Mutating a nanobody against a DUF4304 domain protein

The surface this nanobody covers is mostly β-strand, edged by loops and some helix, and it mixes charged side chains with hydrophobic ones. It belongs to a DUF4304 domain-containing protein from an unclassified Oscillospiraceae bacterium. Every structure here is a model, and every verdict on binding is a prediction drawn from one, with nothing measured.

The target, possibly one domain of the full protein: MQQEYIEERLKTKGYVFDKRCKEGKVTFVIYMQTVSQSALCIELEMNENGVGRLFCNVIPTFPGKNRDAVEKELNRLSFLSEMVKFGIEEESIVAVSGFDIRKVEVERADDITLILFSTLHTFKNEIEIALPGILYTIYKSDIKNTRSSI

The starting nanobody: EVQLVESGGGLVRAGGSLRLSCAASLRTSSFRNYAMGWFRQDPGKEREFVAAISWFQSSTSYPDSVKGRFTISKDNARNAVYLQMNNLKPEDTAVYYCAVPLGSRLLRRDFDYWGQGTQVTVSS

The two are predicted to dock like this:
Amino acid sequence: MQQEYIEERLKTKGYVFDKRCKEGKVTFVIYMQTVSQSALCIELEMNENGVGRLFCNVIPTFPGKNRDAVEKELNRLSFLSEMVKFGIEEESIVAVSGFDIRKVEVERADDITLILFSTLHTFKNEIEIALPGILYTIYKSDIKNTRSSI
Amino acid sequence: EVQLVESGGGLVRAGGSLRLSCAASLRTSSFRNYAMGWFRQDPGKEREFVAAISWFQSSTSYPDSVKGRFTISKDNARNAVYLQMNNLKPEDTAVYYCAVPLGSRLLRRDFDYWGQGTQVTVSS
């Protein structure tokens, strides 16, 4: 079972995580340290066929003052990223990604581990790179004196 | 593996204050990494969101019905979360539950672990 292999590999590699079983779905909630020492809470969910999703609530709530500018920045970051889509879900800024291990056979557990860890670390790194620009956009002062050239 | 124990409920007159506490026993990650929430429930109704505090800069969220009167706080060293309730009204009477999501979403359906609840009764 791919879920059992993922759980064992997370344990063996020393990841700190919780396992959530809800409505027939298994989600691995993985806590990964960032440079700022705030942890990211990354949710890894697999369907029964081996297609997975990564989800992270990057900023749980933010002031709505600059929401339009934040939406534009998130769209820009999403187009720049090879793997990560940023967006707003209710009051939160979220990051999502997908991966596919359907072609990886169970006896090739090392290949699953490589895909998993590479994907997790890429996802974490993309969020860390994006975060300063997102925070700047949320809290920047009104830039009414910025001038366009004609 | 997560245990939550609420305390501090009781009977108080309208206009009064109470401070609820929730002691958490968390085995898999530092308490700092968890969001925490408070919900309340009238008999026969759905649990109502009251307050949440996140891991990110300790940001907080409240519905309008309690905003300005209730304050959630978190003590990472003591593995505890608190709800300070000021200017209590009879409509605040409910069983109050501490809750923890396993995950980063803070919607009511995403809270996985719940305490046993503590009764708060606000008399006229």

Numbering runs sequentially along each chain, with no antibody scheme. At the start, CDR1 lies by the target's D18 and Y31, CDR2 covers its P60, and CDR3 reaches among its R20, K22, E43 and E89. Mutations are always in the binder. Each variant is built from and compared with the template, the best design so far, which stays in place until a variant beats it.

1. Consider S29F with G103Y. Do they raise, lower or preserve predicted binding? They lower it. In the template, S29 of CDR1 rests against the target's Y31, and G103 of CDR3 skims its V29, C41 and E43. The variant finds no reliable pose, perhaps because aromatic rings crowd places where small residues sit.

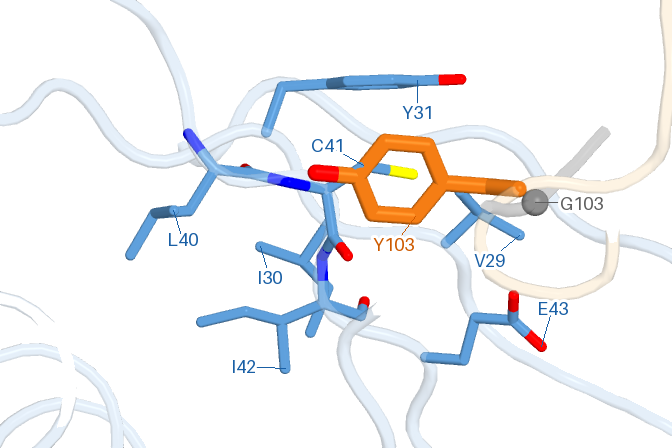
G103Y laid onto the template's pose, with the old residue in gray, the new one in orange and target residues, including V29, C41 and E43, in blue. Each close-up shows one of several predicted models, with close polar atoms joined by dashes; the text counts only contacts that most of the models share.

2. Do F56T and S59A, both in CDR2, hurt or help? They hurt predicted binding, and the placement becomes uncertain. F56 lies against the target's I59, P60 and L135, while S59 only grazes its P60 and T61. Threonine may be too small and polar for that hydrophobic patch.

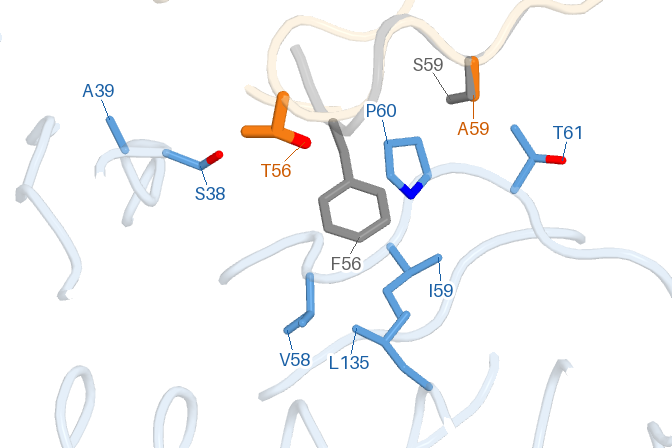
F56T and S59A laid onto the template's pose near the target's I59, P60, T61 and L135.

3. True or false: with Y34S, L102E, R105H and R109K, the nanobody no longer binds as well as the template? True, the prediction is weaker binding, with no dependable pose. Y34 hydrogen-bonds to the target's D18, R105 forms salt bridges with its E43 and E89, and R109 bonds through the backbone to its K22. L102E also puts an acid beside the target's acidic D18, so there are several suspects.

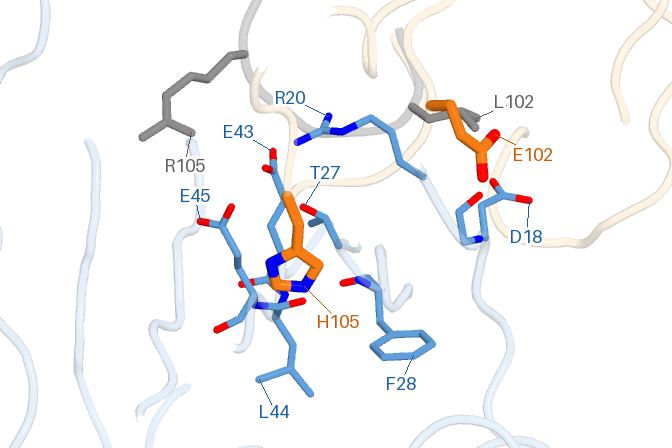
R105H and L102E laid onto the template's pose near the target's D18, R20 and E43.

4. What do Y34D and L107I do to predicted binding? They lower it, leaving the pose unresolved. L107 of CDR3 merely brushes the target's E90, whereas Y34 leans on its Y31 and bonds to its D18. Aspartate gives up the ring and could repel D18.

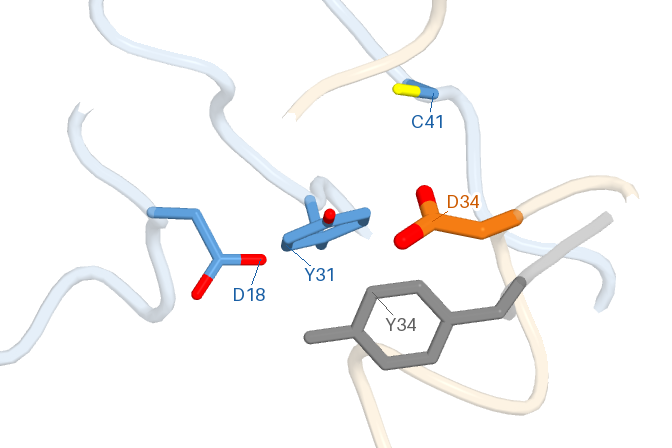
Y34D laid onto the template's pose beside the target's D18, Y31 and C41.

5. Do T60D, S61W, L102F and D112Y help or hurt? They hurt, in the model, and no convincing complex forms. The binder's T60 and S61 have little or no contact with the target. L102 sits against the target's D18 and R20, and D112 makes a salt bridge with its K22. Tyrosine cannot supply that charge, though the loss could come from any of the four.

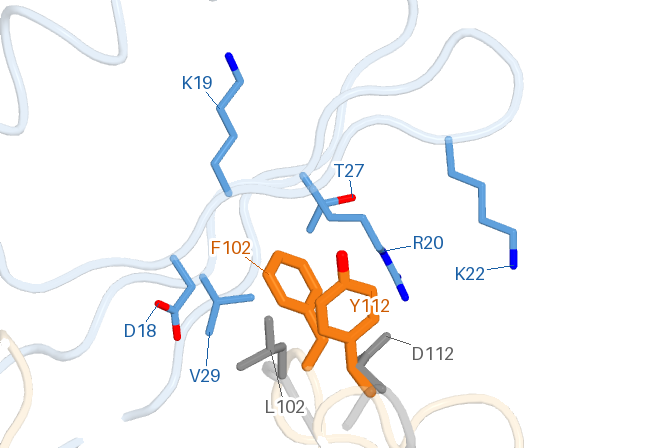
L102F and D112Y with the target's D18, R20, K22 and V29.

6. True or false: T28I with N33P leaves the nanobody binding less well? True, as predicted, and the pose is in doubt. Isoleucine lacks the hydroxyl that lets T28 hydrogen-bond to the target's D18. N33 touches the target's Y31, and a proline there may also distort CDR1.

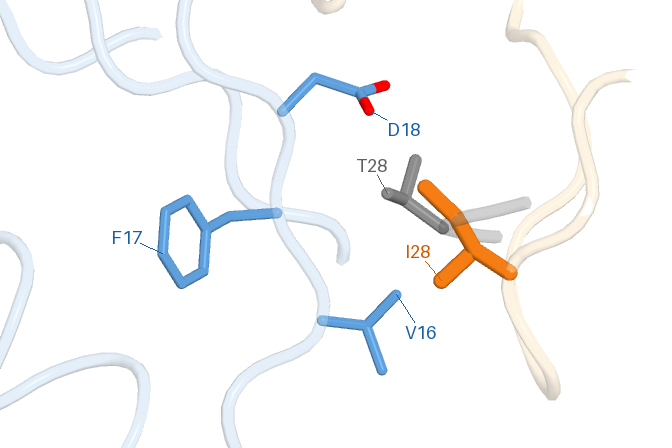
T28I laid onto the template's pose next to the target's V16, F17 and D18.

7. Consider Y34F and L102I. Does predicted binding rise, fall or hold? It falls, with no trustworthy pose. Phenylalanine lacks the hydroxyl for a bond to the target's D18. Isoleucine branches nearer the backbone, just where L102 hydrogen-bonds to the target's R20. Either small change could be responsible.

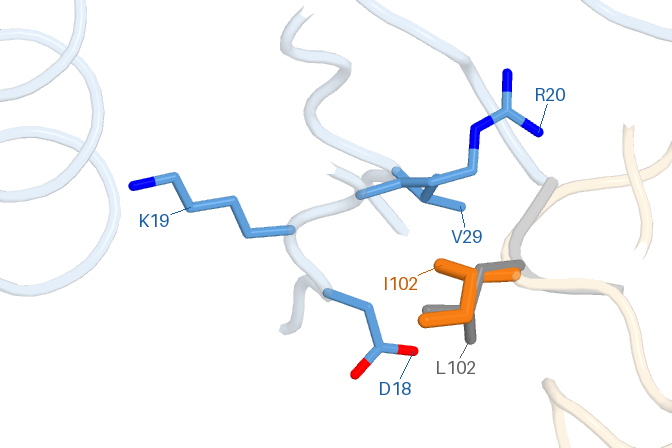
L102I among the target's D18, K19, R20 and V29.

8. Would S59N, S104F, R105K and F111P hurt or help? They are predicted to hurt, and the binder has no settled position. S59 and F111 make only glancing contacts, and lysine keeps the charge of R105. S104, however, hydrogen-bonds to the target's E43 and N57 through side chain and backbone, an arrangement that a bulky ring plausibly disrupts.

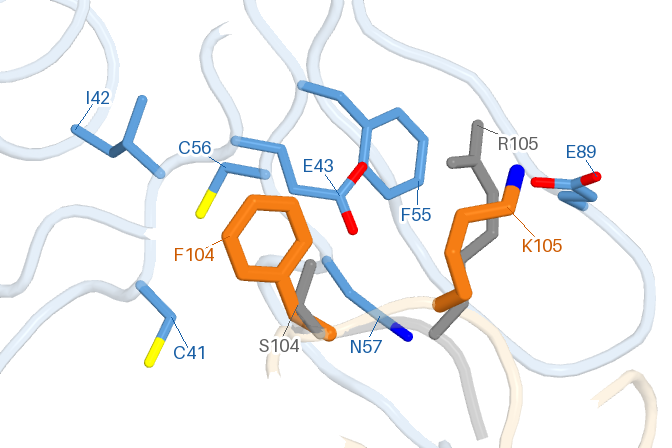
S104F and R105K facing the target's C41, E43, F55, N57 and E89.

9. True or false: R27L with L102F weakens binding? False, predicted binding improves, and this variant becomes the template. Position 27 in CDR1 has no lasting target contact before or after. F102 loses the backbone bond to the target's R20 but spreads across its D18, K19, R20, T27 and V29. Elsewhere, N33 gains a bond to the backbone of the target's A39, and Y34 loses its bond to the target's D18. The wider packing may help, but R27L could be acting indirectly.

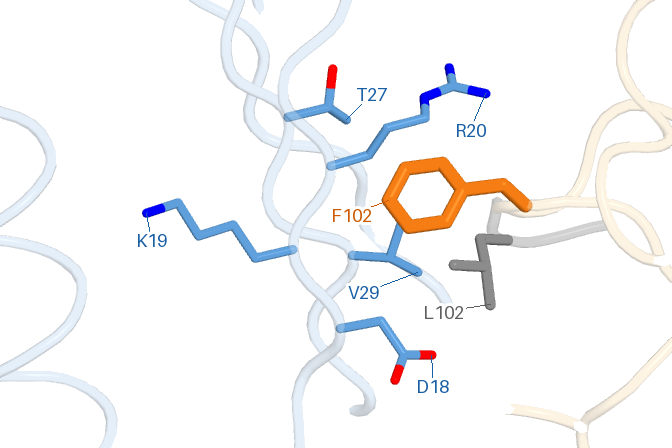
L102F with the target's D18, K19, R20, T27 and V29.

10. Take F56M with F102L. Is predicted binding raised, lowered or preserved? It is raised, and both mutations enter the template. M56 keeps only P60 of the target's hydrophobic patch, while L102 recovers its backbone bond to the target's R20. Y34 bonds to the target's D18 again, and S59 now bonds to its T61. These bonds may outweigh the lost packing. The new template beats the start without F102, so that ring is not needed for a gain.

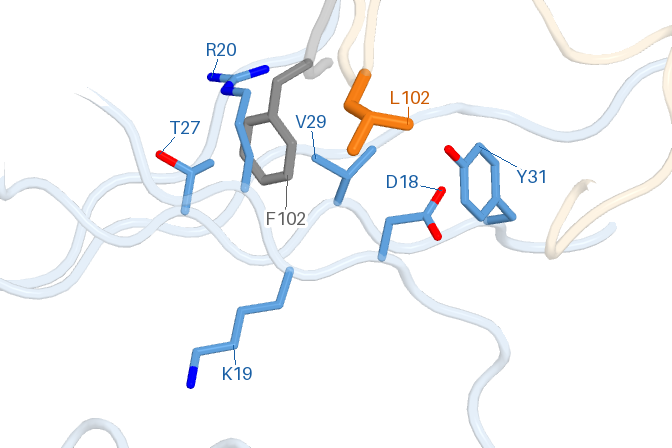
F102L with the target's D18, R20, T27 and V29.

11. Do T28V, R32K, Y34E and S59V hurt or help? They hurt badly in the prediction, and no credible pose remains. R32 hardly reaches the target, but the other three mutations each remove a hydroxyl: T28 and Y34 bond to the target's D18, and S59 to its T61. Glutamate may also repel D18.

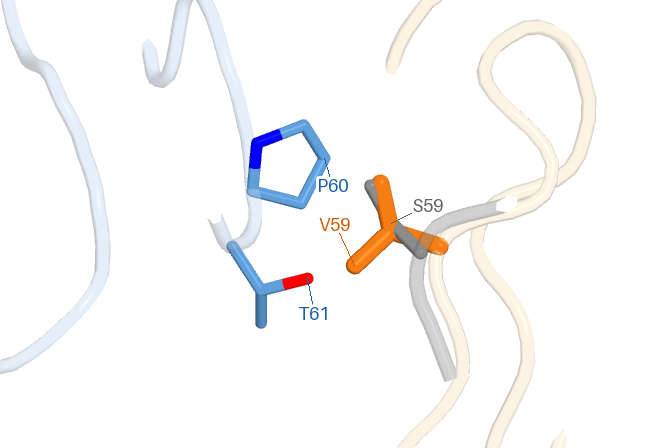
S59V laid onto the template's pose beside the target's P60 and T61.

12. True or false: with S29V and R105T, the nanobody falls short of the template? True, it is expected to bind less well. The binder's V29 still meets the target's Y31. T105 gives up the salt bridges to the target's E43 and E89 and only grazes its R20. S104 and L107 move against the target's F55, but Y34 loses its hold on the target's D18 and Y31. The cost may lie in either loop.

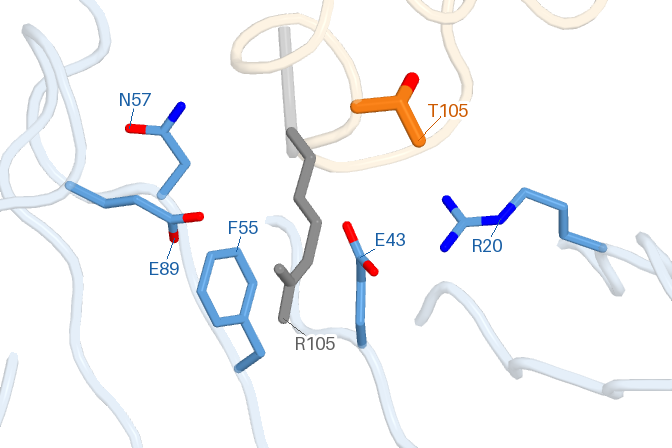
R105T with the target's R20, E43, F55 and E89.

13. Consider R32S and D110Y. Which way does predicted binding go? Down. Position 32 loses only a faint contact with the target's Q37 and S38. D110 of CDR3 has a salt bridge with the target's K22, whereas Y110 just skims its R20. The backbone bond to K22 passes from the binder's F111 to its R109, so the missing charge pair is the likelier cause.

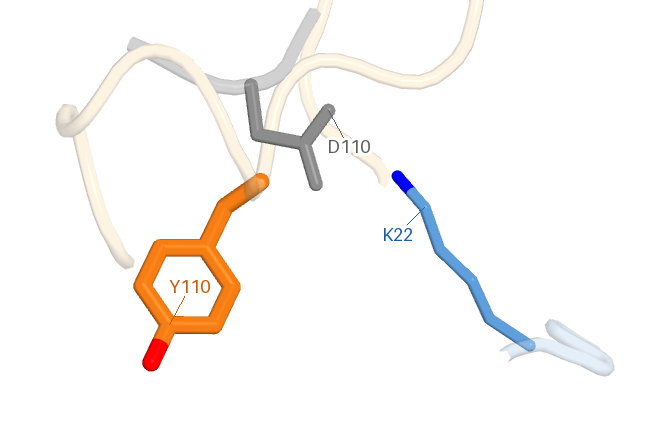
D110Y beside the target's K22.

14. Are Y34T and L102W a help or a hindrance? A large hindrance to predicted binding, with the pose left undetermined. Threonine is probably too short to reach the target's D18 and Y31 as Y34 does. Tryptophan may overfill the space by the target's R20, even though phenylalanine can fit there.

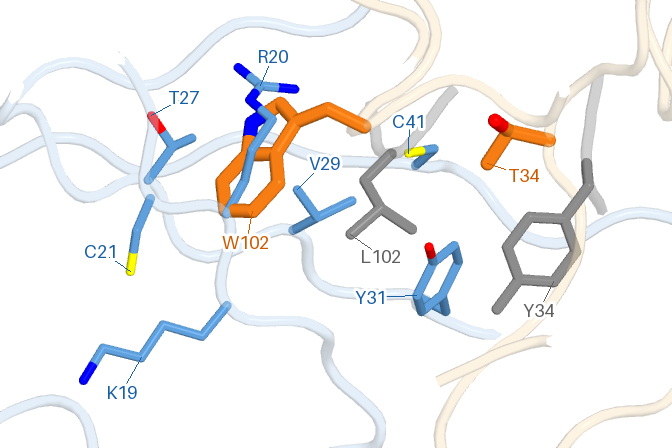
L102W and Y34T laid onto the template's pose near the target's R20, V29 and Y31.

15. True or false: Y34D, S59D, S104G and F111I together weaken binding? True, predicted binding is far weaker and the model offers no firm pose. Y34D again sets an acid near the target's D18, and glycine removes the hydroxyl that S104 offers to its E43. The bonds from S59 to the target's T61 and from the F111 backbone to its K22 are also at risk.

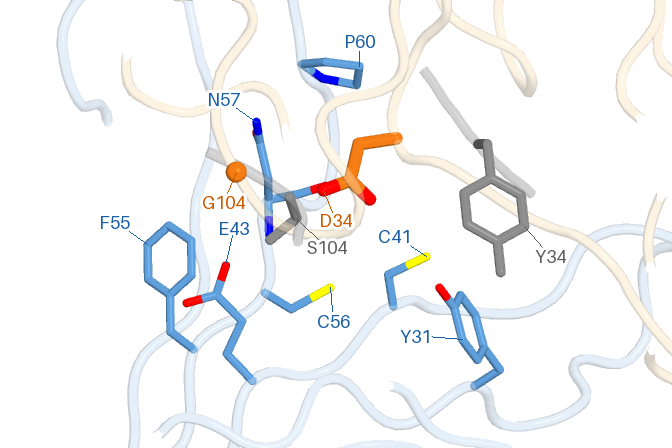
S104G and Y34D with the target's Y31, C41, E43 and N57.

16. Do N33I and D110W raise, lower or preserve predicted binding? They lower it sharply, and the placement is unreliable. N33 hydrogen-bonds to the backbone of the target's A39, and D110 pairs with its K22. Both are replaced by hydrophobic side chains that cannot reproduce those interactions.

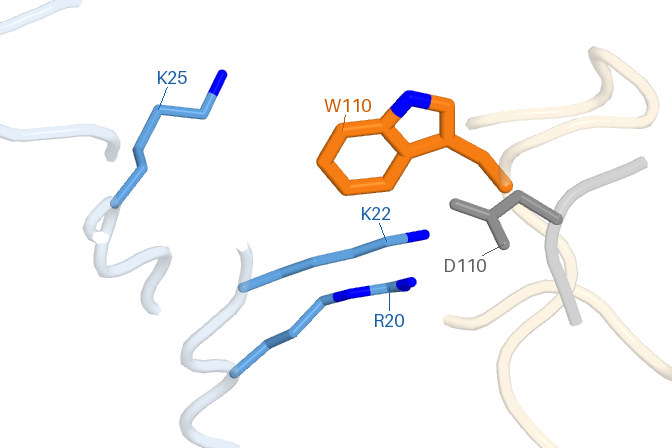
D110W near the target's R20, K22 and K25.

17. Do T28R, M56F, R105T and L107I hurt or help? They help predicted binding, and all four join the template. R28 forms a salt bridge with the target's D18 and lies along its Y31. F56 covers the target's I59, P60, L135 and Y139, and the binder's Q57 now bonds to Y139. I107 nestles against the target's N57, E89, E90 and S92, where leucine met only its E91. These gains seem to outweigh losing the salt bridges of R105 and the hydrogen bonds of Y34 and S59. R105T and L107I also appear in losing variants, and no one mutation can claim the credit.

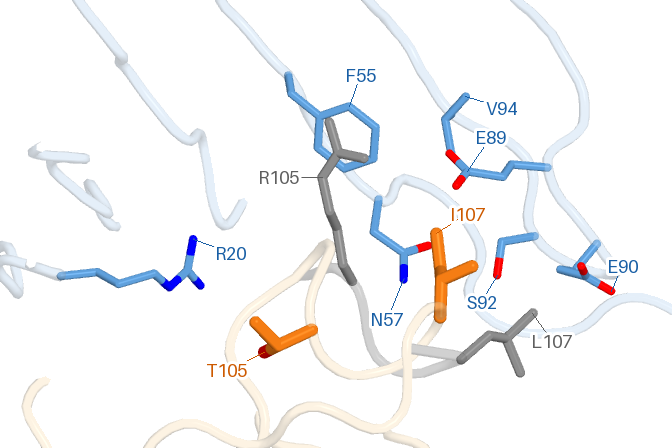
L107I and R105T with the target's R20, F55, N57, E89, E90 and S92.

18. True or false: with R28L, W55T, T105D and D110E, the nanobody no longer matches the template? True, it is predicted to bind far less well, with no clear pose. Leucine forfeits the salt bridge to the target's D18, and threonine removes the large ring that W55 sets against its N57 and P60. T105D adds a charge at a marginal contact, and D110E lengthens the partner of the target's K22. The first two look costliest, though neither is tested alone.

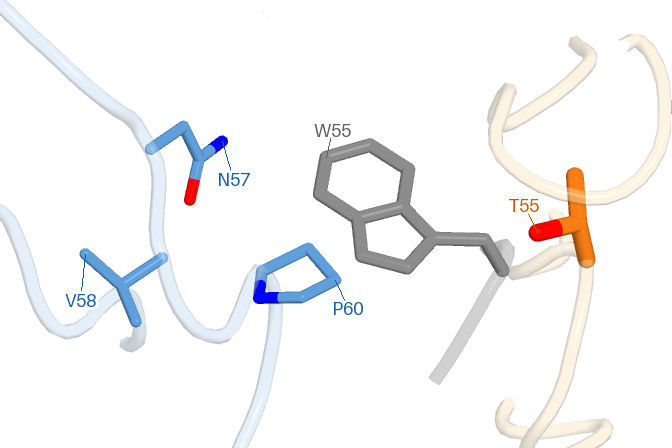
W55T laid onto the template's pose by the target's N57, V58 and P60.

The best design is variant 17, which differs from the start by R27L, T28R, R105T and L107I. It has a confidently modelled interface and is predicted to bind far better than the starting nanobody.

Its sequence: EVQLVESGGGLVRAGGSLRLSCAASLLRSSFRNYAMGWFRQDPGKEREFVAAISWFQSSTSYPDSVKGRFTISKDNARNAVYLQMNNLKPEDTAVYYCAVPLGSTLIRRDFDYWGQGTQVTVSS

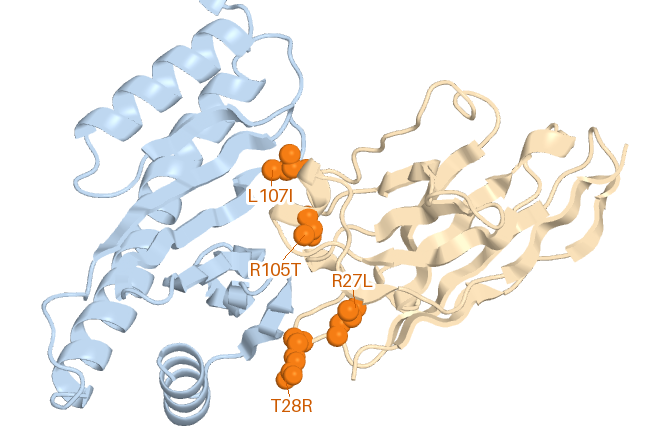
The final complex, with the target in pale blue, the binder in pale orange and side chains that differ from the start as orange spheres.

What does this target want from a binder? Since mutations always come in groups, the preferences are inferences. In CDR1, the predictions favor a polar or positive partner for the target's D18, with arginine at 28 in the best design, and tyrosine at 34 against the target's Y31. Every variant that replaces Y34 loses, although its hydrogen bond is dispensable. In CDR2, they favor large hydrophobic side chains at 55 and 56 over the target's P60, with methionine also workable at 56.

In CDR3, they favor leucine or phenylalanine at 102, a small G103 and a hydrogen-bonding S104 by the target's N57 and E43, and aspartates at 110 and 112 for its K22 and R20. Arginine at 105 can go, at least alongside I107 and the other changes of variant 17. The predictions argue against acids or hydroxyl losses around the target's D18, bulky rings at 103 and 104, shrinking 55 or 56 to threonine, and trading the CDR3 aspartates for aromatics.